# Reading a minibinder interface with a DUF5076 domain-containing protein

The target, a DUF5076 domain-containing protein from Pseudomonadota: MKSISDRAEVSIDFPDKAYMGAFGRESGFDVKVEPDEVLLRIVRAGEERREVAVHLHYYLLGDILKELGRGLAEHGFLDDAHLHALQAGADALTQALKESKPSKG

The starting minibinder, 74 residues long: GPTFRLMSIENVIWVKTEAAIRAIRDELRPGFQAFADAQDGTLEAEIERLDEPADSEGRHPYRLTFTIRKEVPQ

Structure prediction before any mutation:
């Protein structure tokens, strides 16, 4: 489980505080890679635990990445620090995909 | 035909009663249903009471899960 670098928020359009989760540096995240999907989990430990887990099939994850790329290209408002962080992540992902041998379907 | 899990989201929510978590599920369902419809998929919703002690306010943890399934493409 890796610490969240800064902040993430999960909010639901409902006034009950039990649906909102704010995740900061005391929180962790986890990524599990499965054959057909990725599991993203964010956890804030403590007396009243907060946990969000998202399972994303690779078809949907691929679409999300395309939409992210399109939005970034359209708006161009990232500062240098955010751009560097995103570039480092994208390079690691690209390299991993290049080294993969796709199964014959 | 065969289906696959396109997406699911799980949220652990602390509430006092089962009726409260069911109300939350019903409030959130339309948004997830709209996304499922856009994907030509099927929405499933599930509530699980977790085996953990109540908090100091008598709230119990429930896992609320929405899952979108889609048919395997040809």
């Amino acid at each position: 489980m890796k610490s969240i670098s800064d902040r993430a928020e999960v909010s639901i359009d409902f006034p009950d505080k039990a649906y909102m989760g704010a995740f900061g540096r005391e929180s962790g995240f986890d990524v599990k890679v499965e054959p057909d999907e990725v599991l993203l989990r964010i956890v804030r430990a403590g007396e009243e635990r907060r946990e969000v887990a998202v399972h994303l099939h690779y078809y949907l994850l691929g679409d999300i990445l395309k939409e992210l790329g399109r939005g970034l290209a359209e708006h161009g408002f990232l500062d240098d620090a955010h751009l560097h962080a995103l570039q480092a992540g994208a390079d690691a992902l690209t390299q991993a995909l290049k080294e993969s041998k796709p199964s014959k379907g | 035909g065969p289906t696959f899990r396109l997406m699911s989201i799980e949220n652990v929510i602390w509430v006092k009663t089962e009726a409260a978590i069911r109300a939350i599920r019903d409030e959130l369902r339309p948004g997830f249903q709209a996304f499922a419809d856009a994907q030509d998929g099927t929405l499933e919703a599930e509530i699980e009471r977790l085996d953990e002690p109540a908090d100091s306010e008598g709230r119990h943890p429930y896992r609320l899960t929405f899952t979108i399934r889609k048919e395997v493409p040809q």

The binder's first strand pairs with a target strand through backbone hydrogen bonds to Glu51, Ala53, His55 and His57. At one end of this site lies a target helix bearing Tyr59 and Leu60, and at the other a target loop bearing Glu47, Glu48 and Arg49.

None of these binders has been made or tested; all structures and outcomes are computed. Each trial mutates the current lead, initially the starting design, and is compared with it.

## The binder's helix and loops

Problem 1. Is the variant carrying I24H and P73T predicted to bind worse than the current lead?

Solution. No, it is about equivalent, and neither mutation is kept. In the binder's helix, Ile24 has no lasting target contact, and His24 only grazes target Tyr19. Binder loop position 73 makes no stable contact as either residue. Contacts elsewhere rearrange without net benefit.

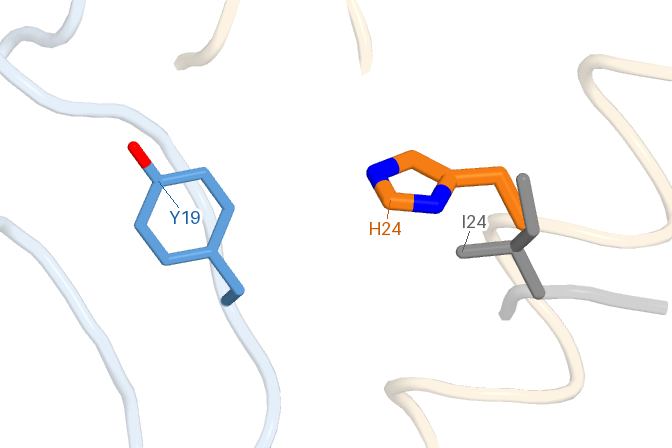
I24H beside target Tyr19, with the old side chain gray, the new one orange and the target blue. Here and below, any dashes link polar atoms that lie close in one sampled model; the text follows the consensus of the predictions, so the two can differ.

Problem 2. True or false: R59P strengthens predicted binding.

Solution. False; modelled binding weakens. The binder's loop residue Arg59 forms a salt bridge with target Glu48. Proline removes the charge and constrains the backbone. Either could matter, but the variant cannot be placed reliably on the target.

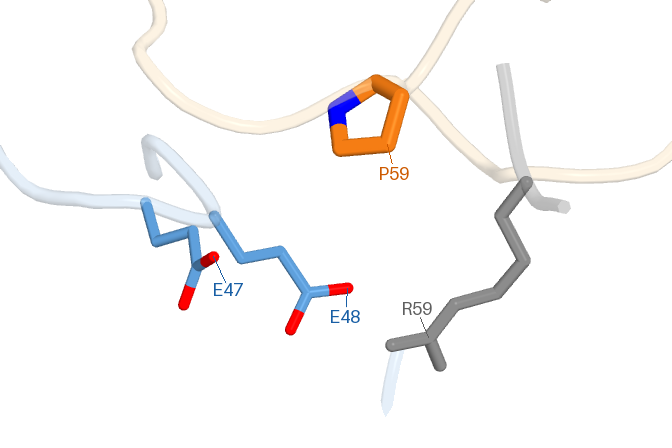
R59P laid onto the earlier design's pose, near target Glu47 and Glu48.

## The paired strand and its neighbours

Problem 3. Before ordering E10Y, should we expect it to hurt binding?

Solution. No, it is predicted to be essentially neutral, and the lead keeps Glu10. Both residues pair with and rest against target Ala53. Glutamate also hydrogen-bonds to target His55, whereas tyrosine lies against target Glu51 and bonds there. One polar contact may compensate for the other.

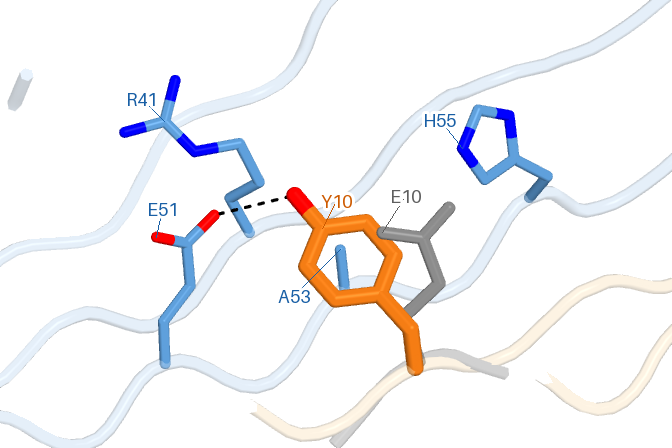
E10Y with target Arg41, Glu51, Ala53 and His55.

Problem 4. Will the target be bound less tightly after L6S?

Solution. Yes, far less tightly in the prediction. Binder Leu6 makes a backbone hydrogen bond with target His57 and nestles against target Leu60. Small, polar serine probably cannot replace that hydrophobic contact, though the variant's binding geometry is uncertain.

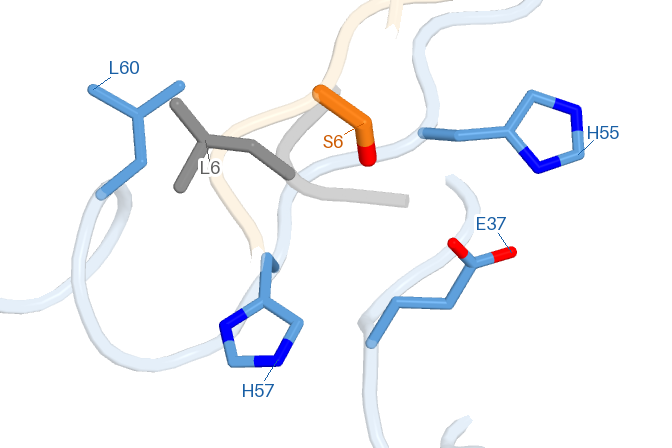
L6S with target Glu37, His55, His57 and Leu60.

Problem 5. Up, down or flat: predicted binding after L6I?

Solution. Down. Isoleucine is hydrophobic like leucine but branches closer to the backbone, which suggests that shape also matters beside target Leu60. There is no dependable model of this complex to confirm that.

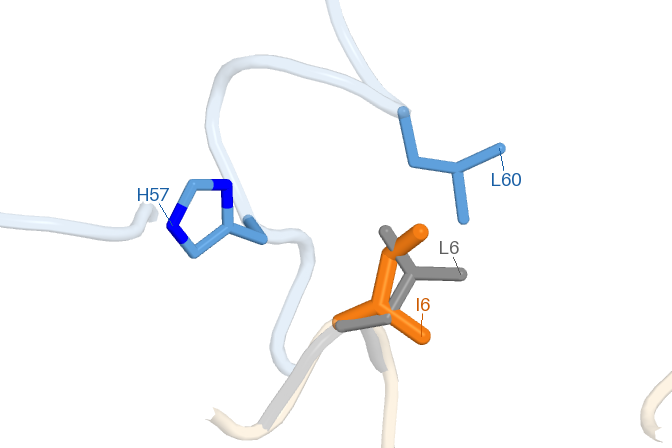
L6I with target His57 and Leu60.

Problem 6. Is S8A a mutation we would expect to regret?

Solution. No, it improves predicted binding and joins the current lead. At binder position 8, serine and alanine both touch target His55 and pair with its backbone, so the contacts do not explain the gain. Perhaps serine's hydroxyl gives up water without finding a good partner.

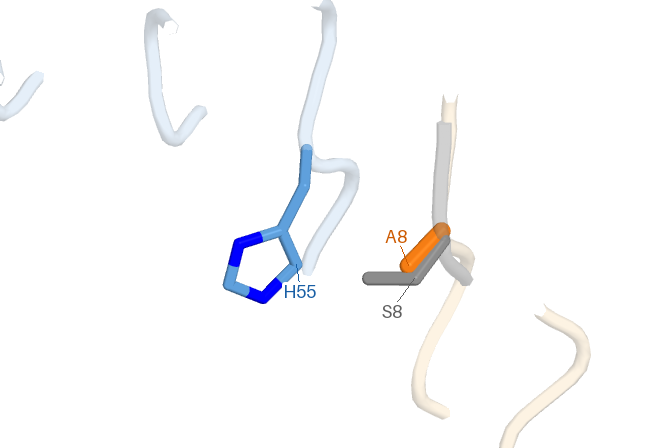
S8A beside target His55.

Problem 7. Is the E10T variant a poorer binder than the current lead?

Solution. Yes, it is predicted to be worse. Binder Thr10 keeps the backbone bond to target Ala53 but loses glutamate's packing against Ala53 and His55, along with the hydrogen bond to His55. Threonine is probably too short to reach. Elsewhere, binder Phe35 leaves target Leu60, and binder Glu27 approaches the similarly charged target Asp16.

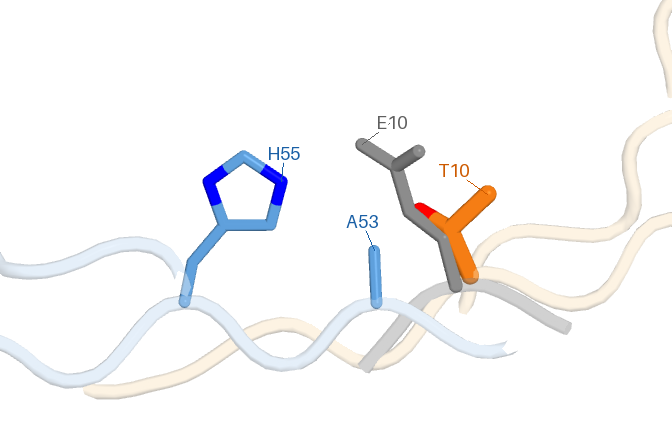
E10T with target Ala53 and His55.

Problem 8. True or false: M7N tightens binding.

Solution. False; computed binding gets weaker. Binder Met7 leans on target Leu60. Asn7 keeps that contact and adds a hydrogen bond to the backbone of target His55, while binder Phe35 loses touch with Leu60. The new bond apparently does not repay the cost of putting a polar amide on a hydrophobic surface.

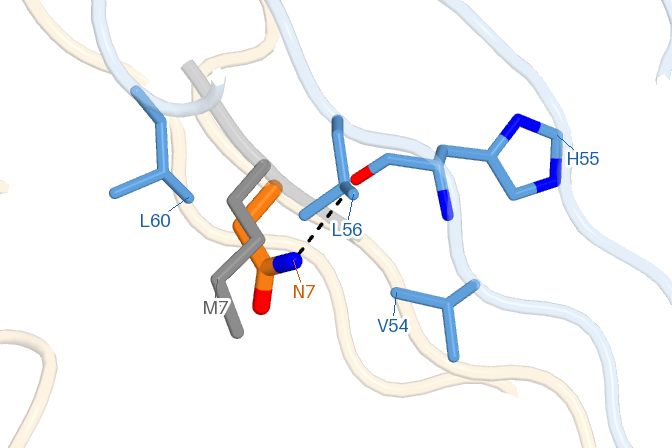
M7N with target Val54, His55, Leu56 and Leu60.

Problem 9. Before F4Y goes on the order sheet, does it look harmful to binding?

Solution. No, the prediction is essentially neutral, and Phe4 stays. At the start of the binder's strand, either ring sits against target His57 and Tyr59, and the added hydroxyl gains no bond to the target. Binder Phe35 parts from target Leu60 here too, without evident cost.

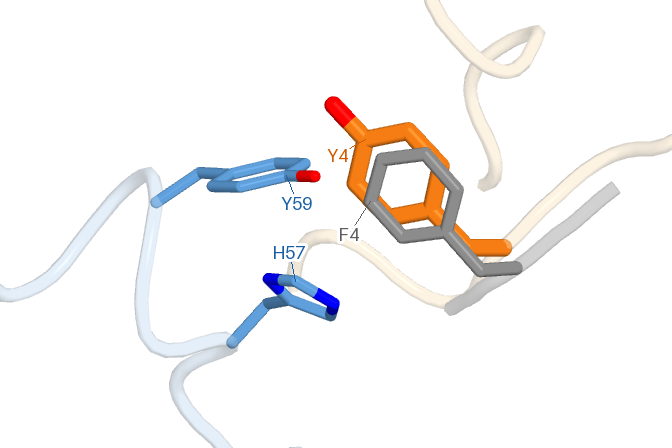
F4Y with target His57 and Tyr59.

Problem 10. Will I9Y loosen the binder's hold on the target?

Solution. No, the predicted hold is about equally tight, and Ile9 stays. In the current lead, Ile9 touches target Val54; Tyr9 touches target Val52 instead, and binder Trp14 loses contact with target Glu48. Trading one valine for another may leave similar hydrophobic cover.

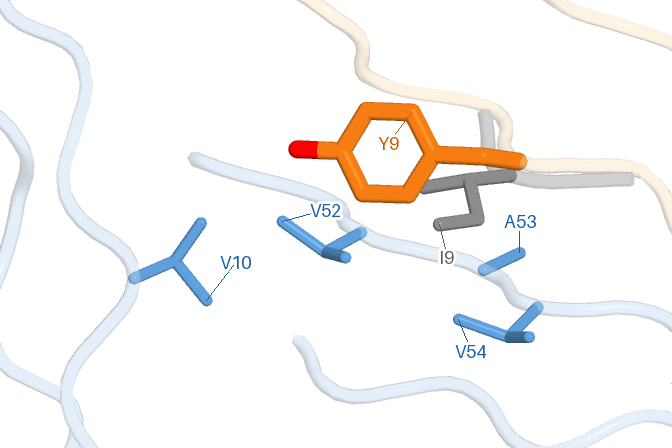
I9Y with target Val10, Val52, Ala53 and Val54.

Problem 11. Would we regret ordering E10V?

Solution. Probably; predicted binding gets worse. Binder Val10 still pairs with and touches target Ala53, but its short, nonpolar side chain cannot hydrogen-bond to target His55, a likely cause. Binder Ile9 also loses target Val54, and binder Trp14 and Arg59 both lose target Glu48.

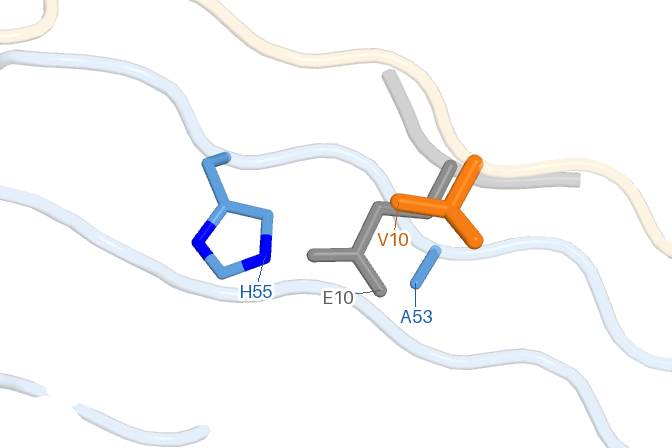
E10V with target Ala53 and His55.

Problem 12. Does combining R5E and I13Y give a worse binder than the current lead?

Solution. Yes, in the prediction. Binder Arg5 forms a salt bridge with target Glu37 and lies against target His55, hydrogen-bonding to it. Binder Ile13 touches target Met20. Glutamate at position 5 could repel Glu37, but the variant's placement is unreliable, and neither mutation can be blamed alone.

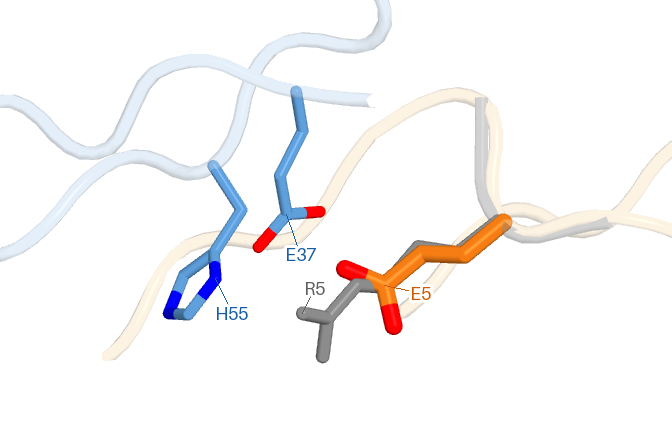
R5E with target Glu37 and His55.

Problem 13. True or false: M7F strengthens binding.

Solution. True, predicted binding improves, and M7F joins S8A in the current lead. Where binder Met7 touches only target Leu60, Phe7 spreads across Val54, Leu56 and Leu60. A broad ring seems to cover this hydrophobic patch better, which also fits the setback with polar asparagine.

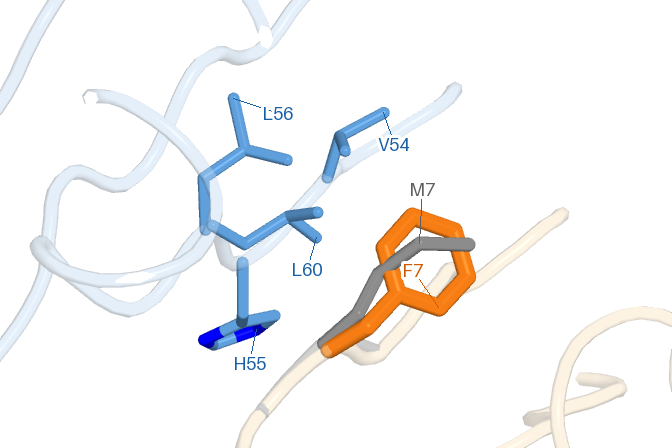
M7F with target Val54, His55, Leu56 and Leu60.

Problem 14. If we order A8S together with L28N, should we expect binding to suffer?

Solution. Yes, computed binding suffers. Binder Ser8 keeps alanine's contacts with target His55. In the binder's helix, Leu28 touches target Ile12, whereas Asn28 meets target Tyr19. Undoing the favorable S8A probably contributes; the effect of losing leucine's hydrophobic contact cannot be separated out.

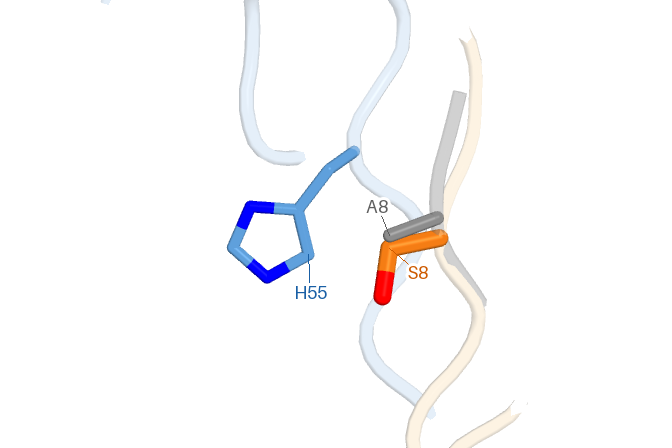
A8S beside target His55.

Problem 15. Will the target be held less tightly after E10I?

Solution. Yes, predicted binding is far weaker. Binder Ile10 retains the backbone bond and packing with target Ala53 but loses the hydrogen bond to target His55. Like threonine and valine, it branches near the backbone and lacks the far-reaching polar tip that seems to serve glutamate and tyrosine here.

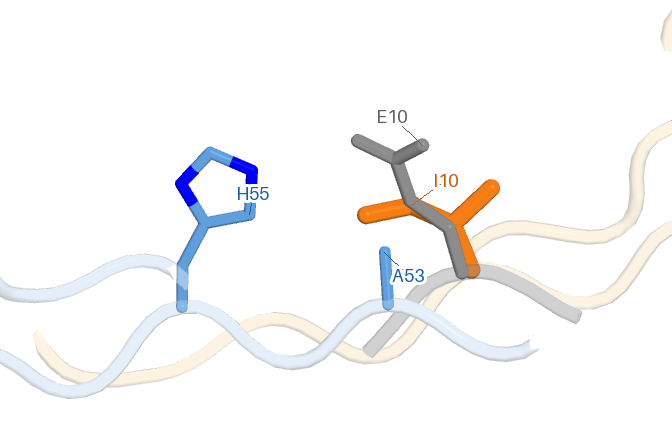
E10I with target Ala53 and His55.

Problem 16. Up, down or flat: computed binding after L6T?

Solution. Down, by a large margin. The variant has no trustworthy placement, so its contacts are unknown. Threonine combines serine's polarity with isoleucine's early branching, and both may make it a poor substitute for binder Leu6 against target Leu60.

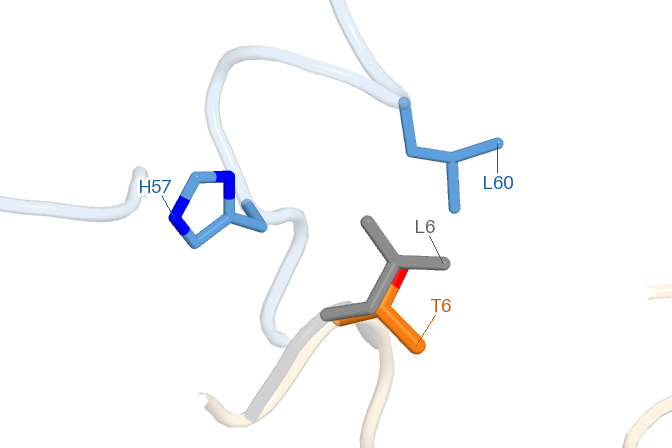
L6T with target His57 and Leu60.

## The target's loop and the binder's helix

Problem 17. Would we regret ordering E27R together with D55S?

Solution. No, predicted binding improves greatly, and both mutations are kept. Binder Asp55 sits near target Glu48, another negative charge; Ser55 instead hydrogen-bonds to Glu48 and fits against both it and target Glu47. In the binder's helix, Glu27 touches target Phe14, while Arg27 has no persistent partner. The binder also shifts, bringing its Arg59 to rest against Glu48. Replacing repulsion with a hydrogen bond is a plausible explanation, but both mutations make the binder less negative, and neither is tried alone.

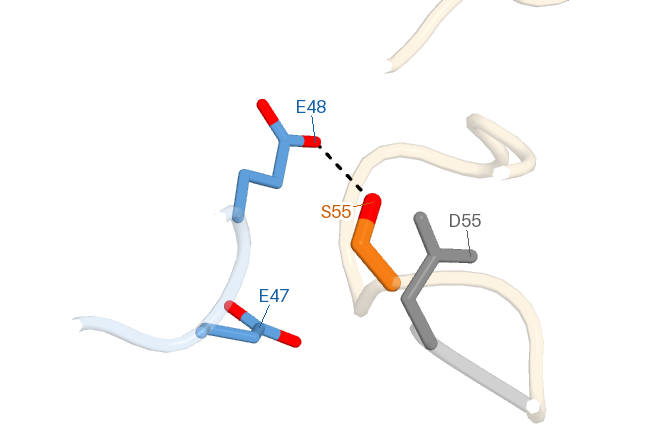
D55S with target Glu47 and Glu48.

## The whole interface

The best design overall carries M7F, S8A, E27R and D55S. It is predicted to bind far better than the start, with a confidently modelled interface.

Its sequence: GPTFRLFAIENVIWVKTEAAIRAIRDRLRPGFQAFADAQDGTLEAEIERLDEPASSEGRHPYRLTFTIRKEVPQ

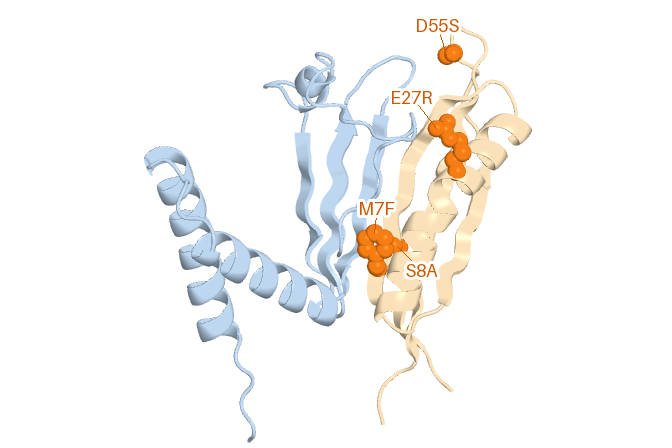
The final complex, with the target pale blue, the binder pale orange and side chains that differ from the start as orange spheres.

The predictions favor a binder strand paired along target Glu51 to His57. On that strand, they favor leucine at position 6 against target Leu60, phenylalanine at 7 over target Val54, Leu56 and Leu60, and alanine at 8 beside target His55. Binder position 10 appears to need a long side chain that can hydrogen-bond, such as glutamate or tyrosine. Positions 4 and 9 accept tyrosine without gain.

Near the target's acidic residues, the favored design keeps Arg5 facing target Glu37 and Arg59 facing target Glu48, and combines neutral Ser55 with Arg27. The predictions argue against serine, threonine or isoleucine at binder position 6, asparagine at 7, beta-branched residues at 10 and proline at 59. More tentatively, they discourage negative charge opposite target Glu37 or Glu48.